Engineer: The target is a phage tail assembly chaperone, TAC, from Methylorubrum, possibly one domain of it, and the binder is a 71-residue minibinder.

Target sequence: MKIQKVDAEKIENGAWVGEIPDMGDLRLKTKGLNNAGFRKLQQTLMAAVPRQDRHQGRLPPKVMDEISAKCLLNHALIDWENLEDENGQPIPYSKDQARAFLTDPAYRPFFDACVYAATVVGEEQAAADEADEGNSQTA

Starting design: SKMRRQLKTLVPAIARKFDAPASAVERLEAIVDAPDFSADDLNQGVPDLIPNADEMSLYFFEQAVRAVTRR

The two are predicted to dock like this:
């Protein structure tokens, strides 16, 4: 097994992520999912869930969606580029706009894109290498 | 494929977040490389191979996989 590097600076401070699946030229600036602020907020919010709102000790999917949206909003998603409304008009980043996109089920694809970006940030240099496909192409 | 390369980026990223052993990563990557690949098999592989994965981390992995495999 070859040792892989991770960029802890990008995870804690954020970096731009592009080539997001099914998102065209959308670019998201995100911190990594396990940055210090993200982990702390996640733990705090999970601990605050009342027992009566749990199903056999497990978090309901709706509760997980709500916790995730807060963590992404406050400790992961920082900026975006190349996001347009239905009329082709640019949507600039704002925290209010980010909250709307992360909490509305109609925009779940954007939520998933943020999770993807926050998962791979700091890892992207390994994923950009095309040498394996170039060398291993067969008829 | 591009999808398989993106999934193979997600697997080690998630494994680092769970402190998973290298053997778990290799088994998850084998699921991605299978000719009959299924996102369900990958999502089941994480709790099977990383039994201490917490509920929210599994949730985030499932969402990231969904983003890659949606199209």

How does it sit?

Analyst: Mainly on two helices. Binder helix 1 lies along target Tyr116, Thr119, Val120 and Glu123, while helix 4 runs from target Met46 and Met64 past Phe38 to Asp112. All structures and outcomes here are computed predictions, not measurements.

Engineer: The first round is Y59I. Binder Tyr59 touches target Met64, Ser68 and Phe111 and hydrogen-bonds to Asp65. How would you describe the impact on binding?

Analyst: Negative, the prediction says. Isoleucine keeps only Met64, probably because it lacks the ring's reach and the hydroxyl. The starting design stays the parent.

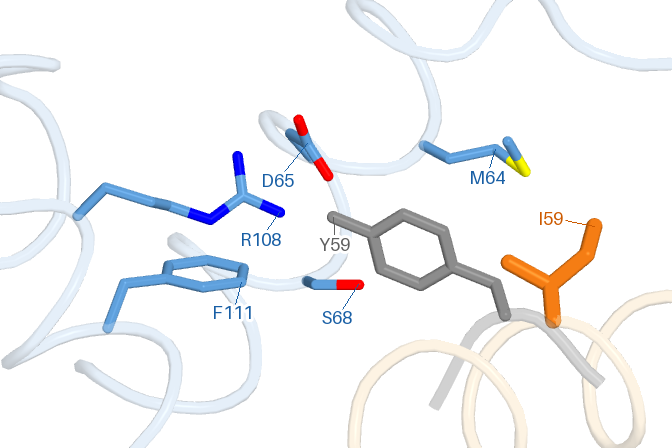
Y59I near target Met64, Asp65 and Phe111, with the old side chain gray, the new one orange and target residues blue. In every panel, a dashed line is a polar contact in that particular model; the text counts only contacts that most of the models share.

Engineer: Binder Arg70, just past helix 4, forms a salt bridge with target Asp112. What would you expect from R70E?

Analyst: Expect weaker binding. Glutamate finds no lasting partner, and its negative charge likely suits Asp112 poorly.

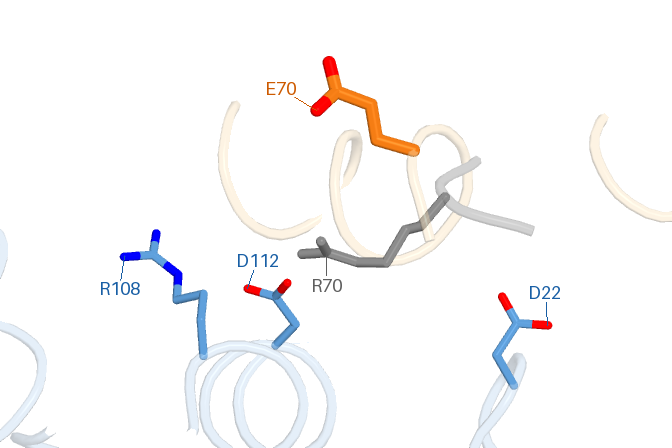
R70E near target Asp22, Arg108 and Asp112.

Engineer: Binder Ala13, in helix 1, rests against target Thr119 and Glu123. Would A13R outcompete the parent?

Analyst: Plausibly not; they are predicted to be evenly matched, so the parent stays. Arginine adds backbone hydrogen bonds to both residues and a salt bridge to Glu123. Restraining a long, flexible side chain may offset those gains.

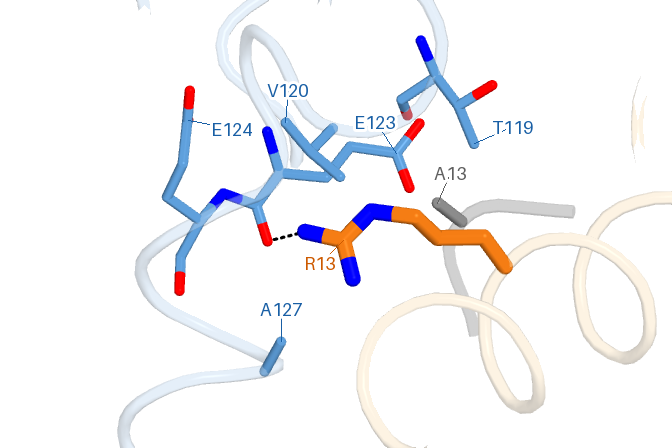
A13R near target Thr119, Val120 and Glu123.

Engineer: Binder Met56, in helix 4, sits among target Gln42, Met46, Leu59, Met64 and Ile67. What does M56F do to binding?

Analyst: The predicted effect is positive, and this becomes the parent. Phenylalanine trades Leu59 for Ser68, and a rigid ring may fill this largely hydrophobic pocket better. Binder Lys17 also gains a hydrogen bond to target Gln42.

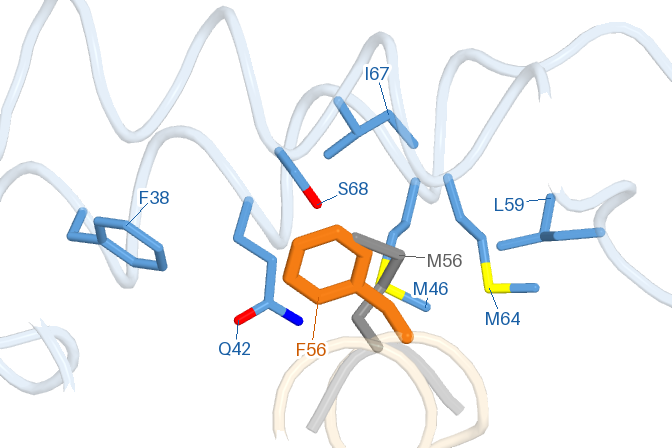
M56F among target Gln42, Met46, Met64, Ile67 and Ser68.

Engineer: That lysine, in helix 1, also touches target Asn34. What should I expect from K17T?

Analyst: Expect binding to weaken. Threonine only grazes target Leu33 and Asn34 and seems too short to reach Gln42.

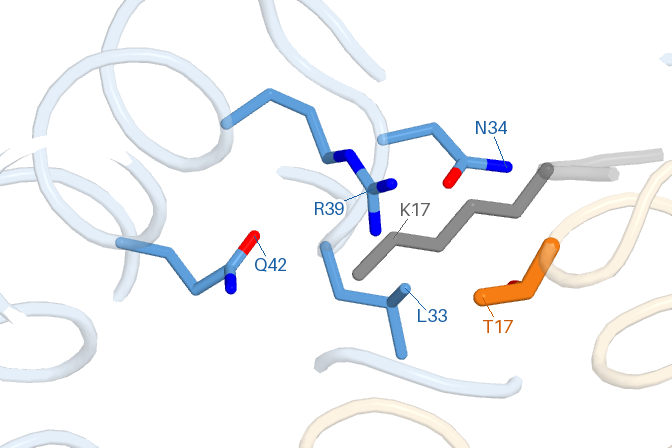
K17T near target Leu33, Asn34 and Gln42.

Engineer: Back to binder Ala13, against target Thr119 and Glu123. Would A13S beat the parent?

Analyst: Yes, it is predicted to, and the new parent carries M56F/A13S. Serine keeps both contacts and hydrogen-bonds to the backbone of target Thr119, while its own backbone bonds to Asn34. It may offer polar contact without arginine's bulk and flexibility.

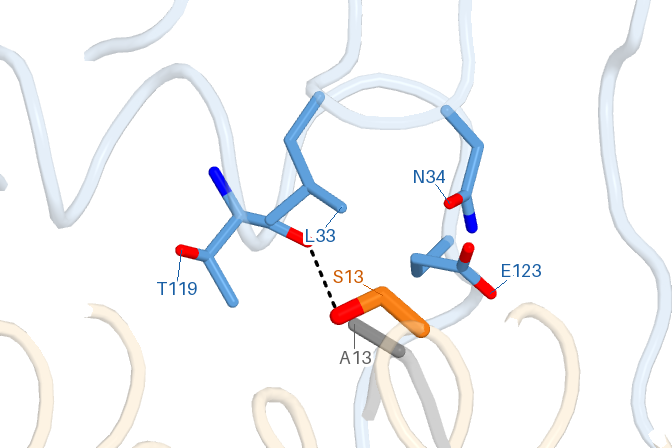
A13S near target Asn34, Thr119 and Glu123.

Engineer: Binder Gln63, in helix 4, hydrogen-bonds to target Arg108. What is the impact of Q63R?

Analyst: Negligible, by the prediction, so the parent stays. Arginine lies against target Asp112 and Val115 but brings positive charge close to Arg108, and those effects may cancel.

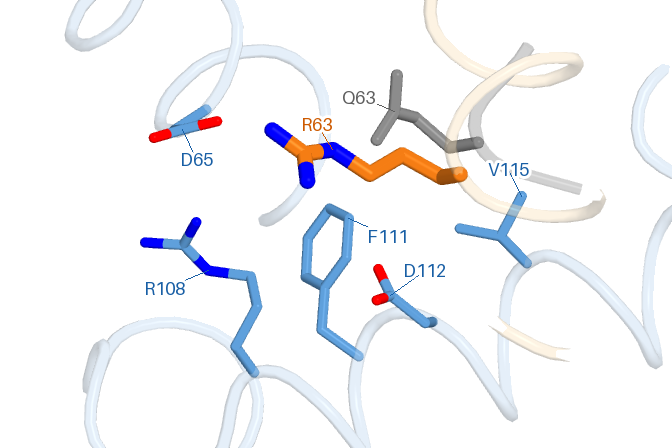
Q63R near target Arg108, Asp112 and Val115.

Engineer: Binder Phe60, also in helix 4, nestles among target Leu33, Phe38, Ser68, Leu72 and Val115. What would you expect from F60H?

Analyst: Expect much weaker binding. Histidine hydrogen-bonds to Ser68 but loses Leu72. One bond probably cannot repay burying a polar ring in such a greasy pocket.

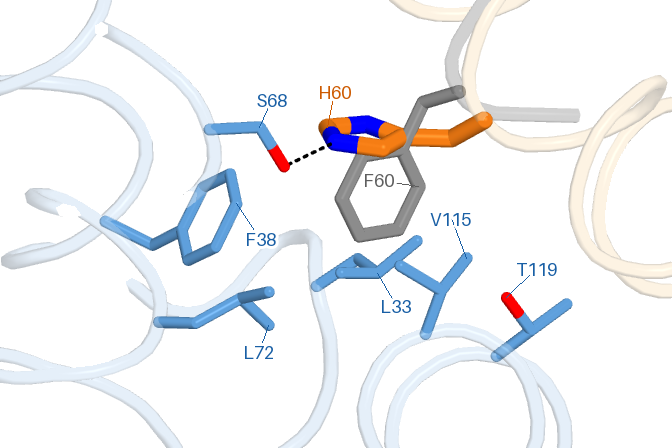
F60H among target Leu33, Phe38, Ser68, Leu72 and Val115.

Engineer: Binder Glu55, early in helix 4, touches target Arg58 and Met64 and hydrogen-bonds to the backbone of Leu59. Would E55P outcompete the parent?

Analyst: No, it is predicted to lose badly. Proline merely brushes target Gly57 and Met64. It likely gives up a hold on that target loop, and it may constrain the binder's backbone awkwardly.

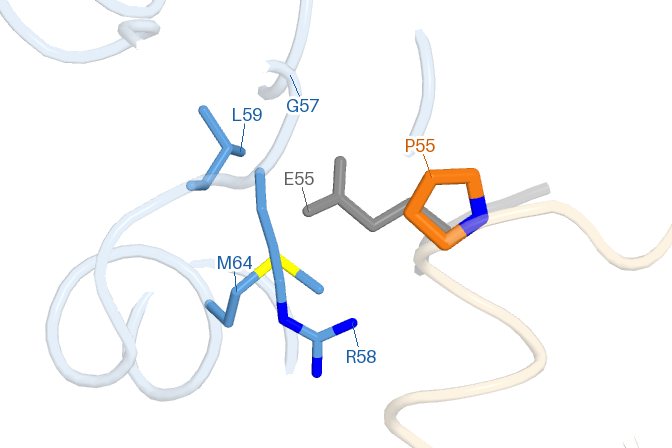
E55P near target Gly57, Arg58, Leu59 and Met64.

Engineer: Binder Val68, at the end of helix 4, meets target Pro21 and Tyr116. How does V68W affect binding?

Analyst: Very negatively, in the prediction. Tryptophan touches the same residues, but the binder shifts, and its Gln6 loses a hydrogen bond to the backbone of target Glu19. The ring is probably too large for the space.

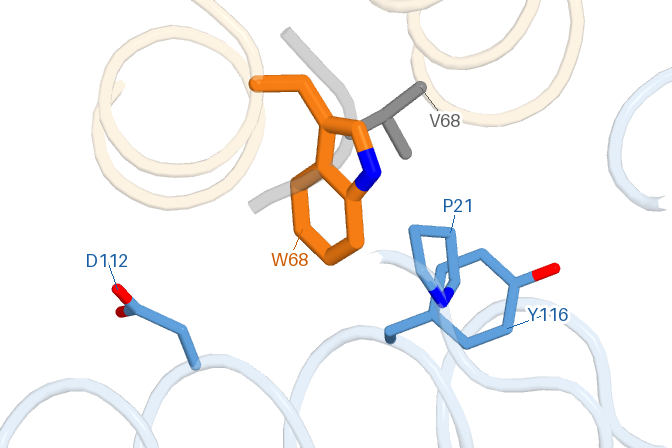
V68W beside target Pro21 and Tyr116.

Engineer: Binder Pro12, in helix 1, only skims target Gln4 and Glu123. What do you expect from P12K?

Analyst: Expect a large drop in binding. Lysine forms a salt bridge with target Asp129, but neighbouring binder Ser13 and Lys17 lose contacts. Proline may help by shaping this helix.

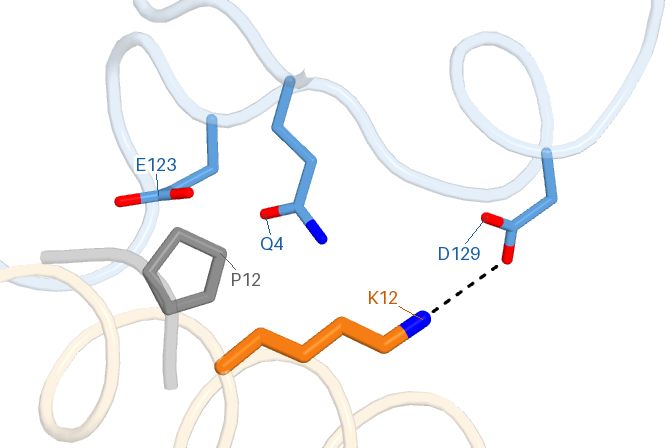
P12K near target Gln4, Glu123 and Asp129.

Engineer: Binder Glu26, in helix 2, touches target Met1. Would E26R win against the parent?

Analyst: No, it is predicted to fall far behind. Arginine has no stable target contact, and binder Gln6 and Leu10 let go of target Tyr116. The charge reversal might disturb how the binder sits, though the contacts don't show how.

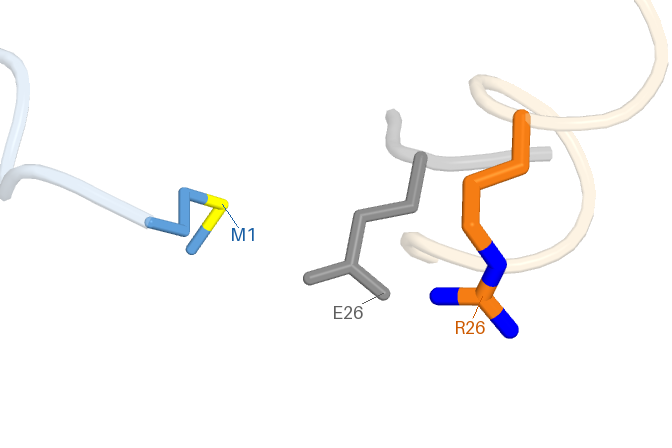
E26R near target Met1.

Engineer: Binder Arg66, in helix 4, paired with target Asp112 at the start but has no consistent contact in this parent. What is the impact of R66A?

Analyst: Strongly negative, the prediction says. Alanine has no consistent contact either, so direct contacts don't explain it. Positive charge near the acidic Asp112 may still count.

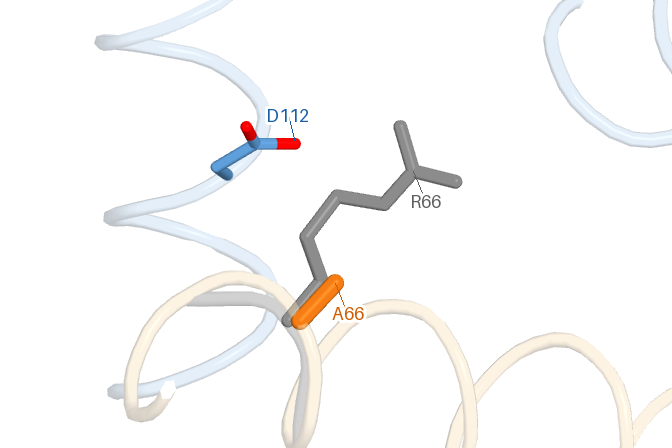
R66A near target Asp112.

Engineer: Binder Ala67, next along, touches target Asp112. What would you expect from A67L?

Analyst: Expect roughly unchanged binding, so the parent stays. Leucine also reaches target Pro21 and Tyr116, which suggests there is room here but little to gain by filling it.

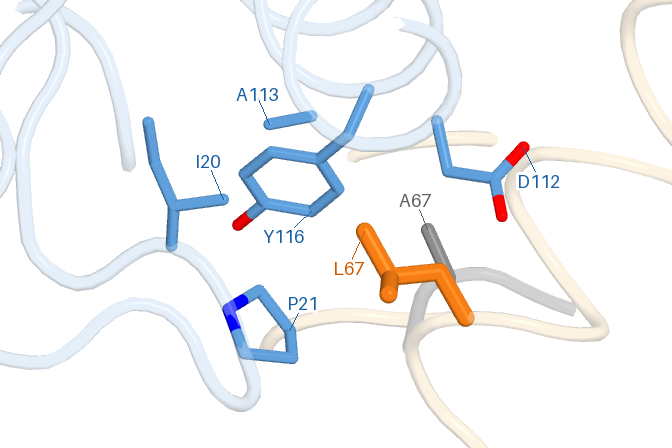
A67L near target Pro21, Asp112 and Tyr116.

Engineer: Return to binder Pro12 and its light touch on target Gln4 and Glu123. Would P12R outcompete the parent?

Analyst: No, it is predicted to lose, though by less than lysine. Arginine settles on no partner, and binder Ser13 and Lys17 again lose contacts. Both replacements fit a shaping role for proline, though both also add positive charge.

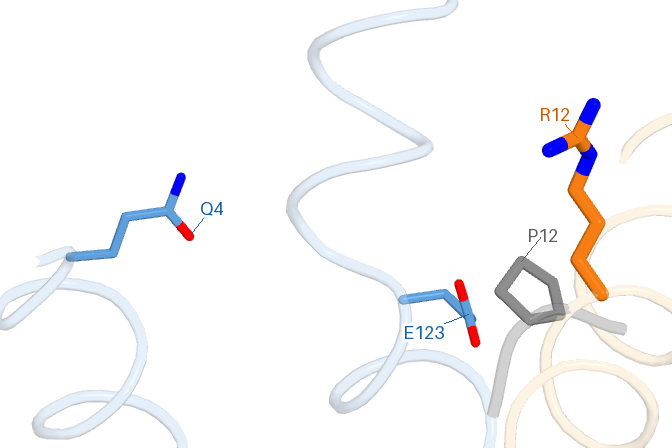
P12R near target Gln4 and Glu123.

Engineer: Binder Ala22, in helix 2, lies against target Met1. How would you describe the effect of A22R?

Analyst: Negative for predicted binding. Arginine loses Met1 and finds no other regular partner. As with E26R, a long positive side chain seems to suit this edge poorly.

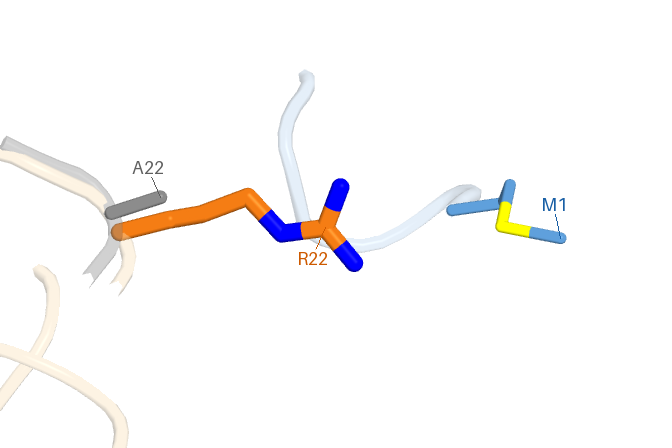
A22R near target Met1.

Engineer: Binder Phe56 now contacts target Gln42, Met46, Ile67 and Ser68. What would you expect from F56H?

Analyst: Expect weaker binding. Histidine stays in the pocket and hydrogen-bonds to target Gln42, Ser68 and the backbone of Met64. Even so, hydrophobic contact with Met46 and Ile67 probably matters more.

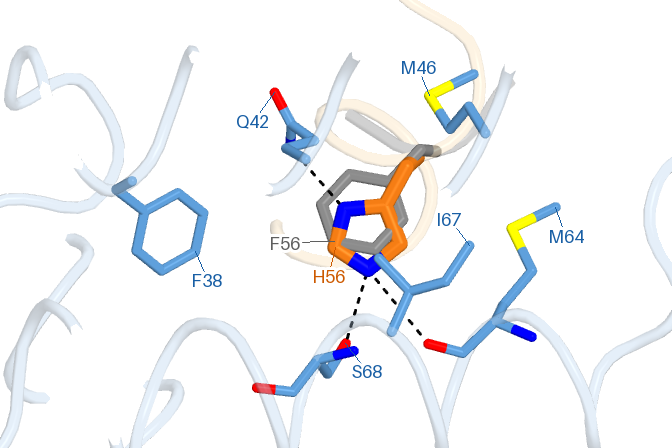
F56H among target Gln42, Met46, Met64, Ile67 and Ser68.

Engineer: Which design comes out best overall?

Analyst: The one carrying M56F/A13S. It is predicted to bind far better than the start, with a confidently modelled interface.

Final design: SKMRRQLKTLVPSIARKFDAPASAVERLEAIVDAPDFSADDLNQGVPDLIPNADEFSLYFFEQAVRAVTRR

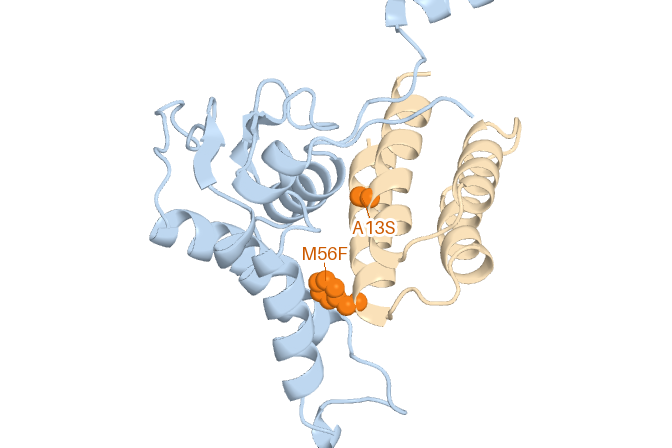
The final complex, with the target pale blue, the binder pale orange and the side chains changed by M56F/A13S as orange spheres.

Engineer: So what does this target want from a binder?

Analyst: The predictions favor a hydrophobic, aromatic centre on binder helix 4: Phe56 against target Met46 and Ile67, Phe60 in the pocket around target Phe38, and Tyr59 reaching target Met64 and Asp65. Flanking it, they favor binder Glu55 on the target's Leu59 loop, a compact Val68 against target Pro21 and Tyr116, and positive Arg70 facing target Asp112.

On binder helix 1, they favor a small polar Ser13 by target Thr119 and a long Lys17 reaching target Gln42. Binder Pro12, Ala22, Glu26 and Arg66 look worth keeping despite little direct contact, while positions 63 and 67 tolerate the larger residues tried.

Avoid histidine in the hydrophobic pockets, proline at binder position 55, bulk at 68, negative charge at 70, and long positive side chains at 12, 22 or 26. An added hydrogen bond or salt bridge does not by itself mean stronger predicted binding.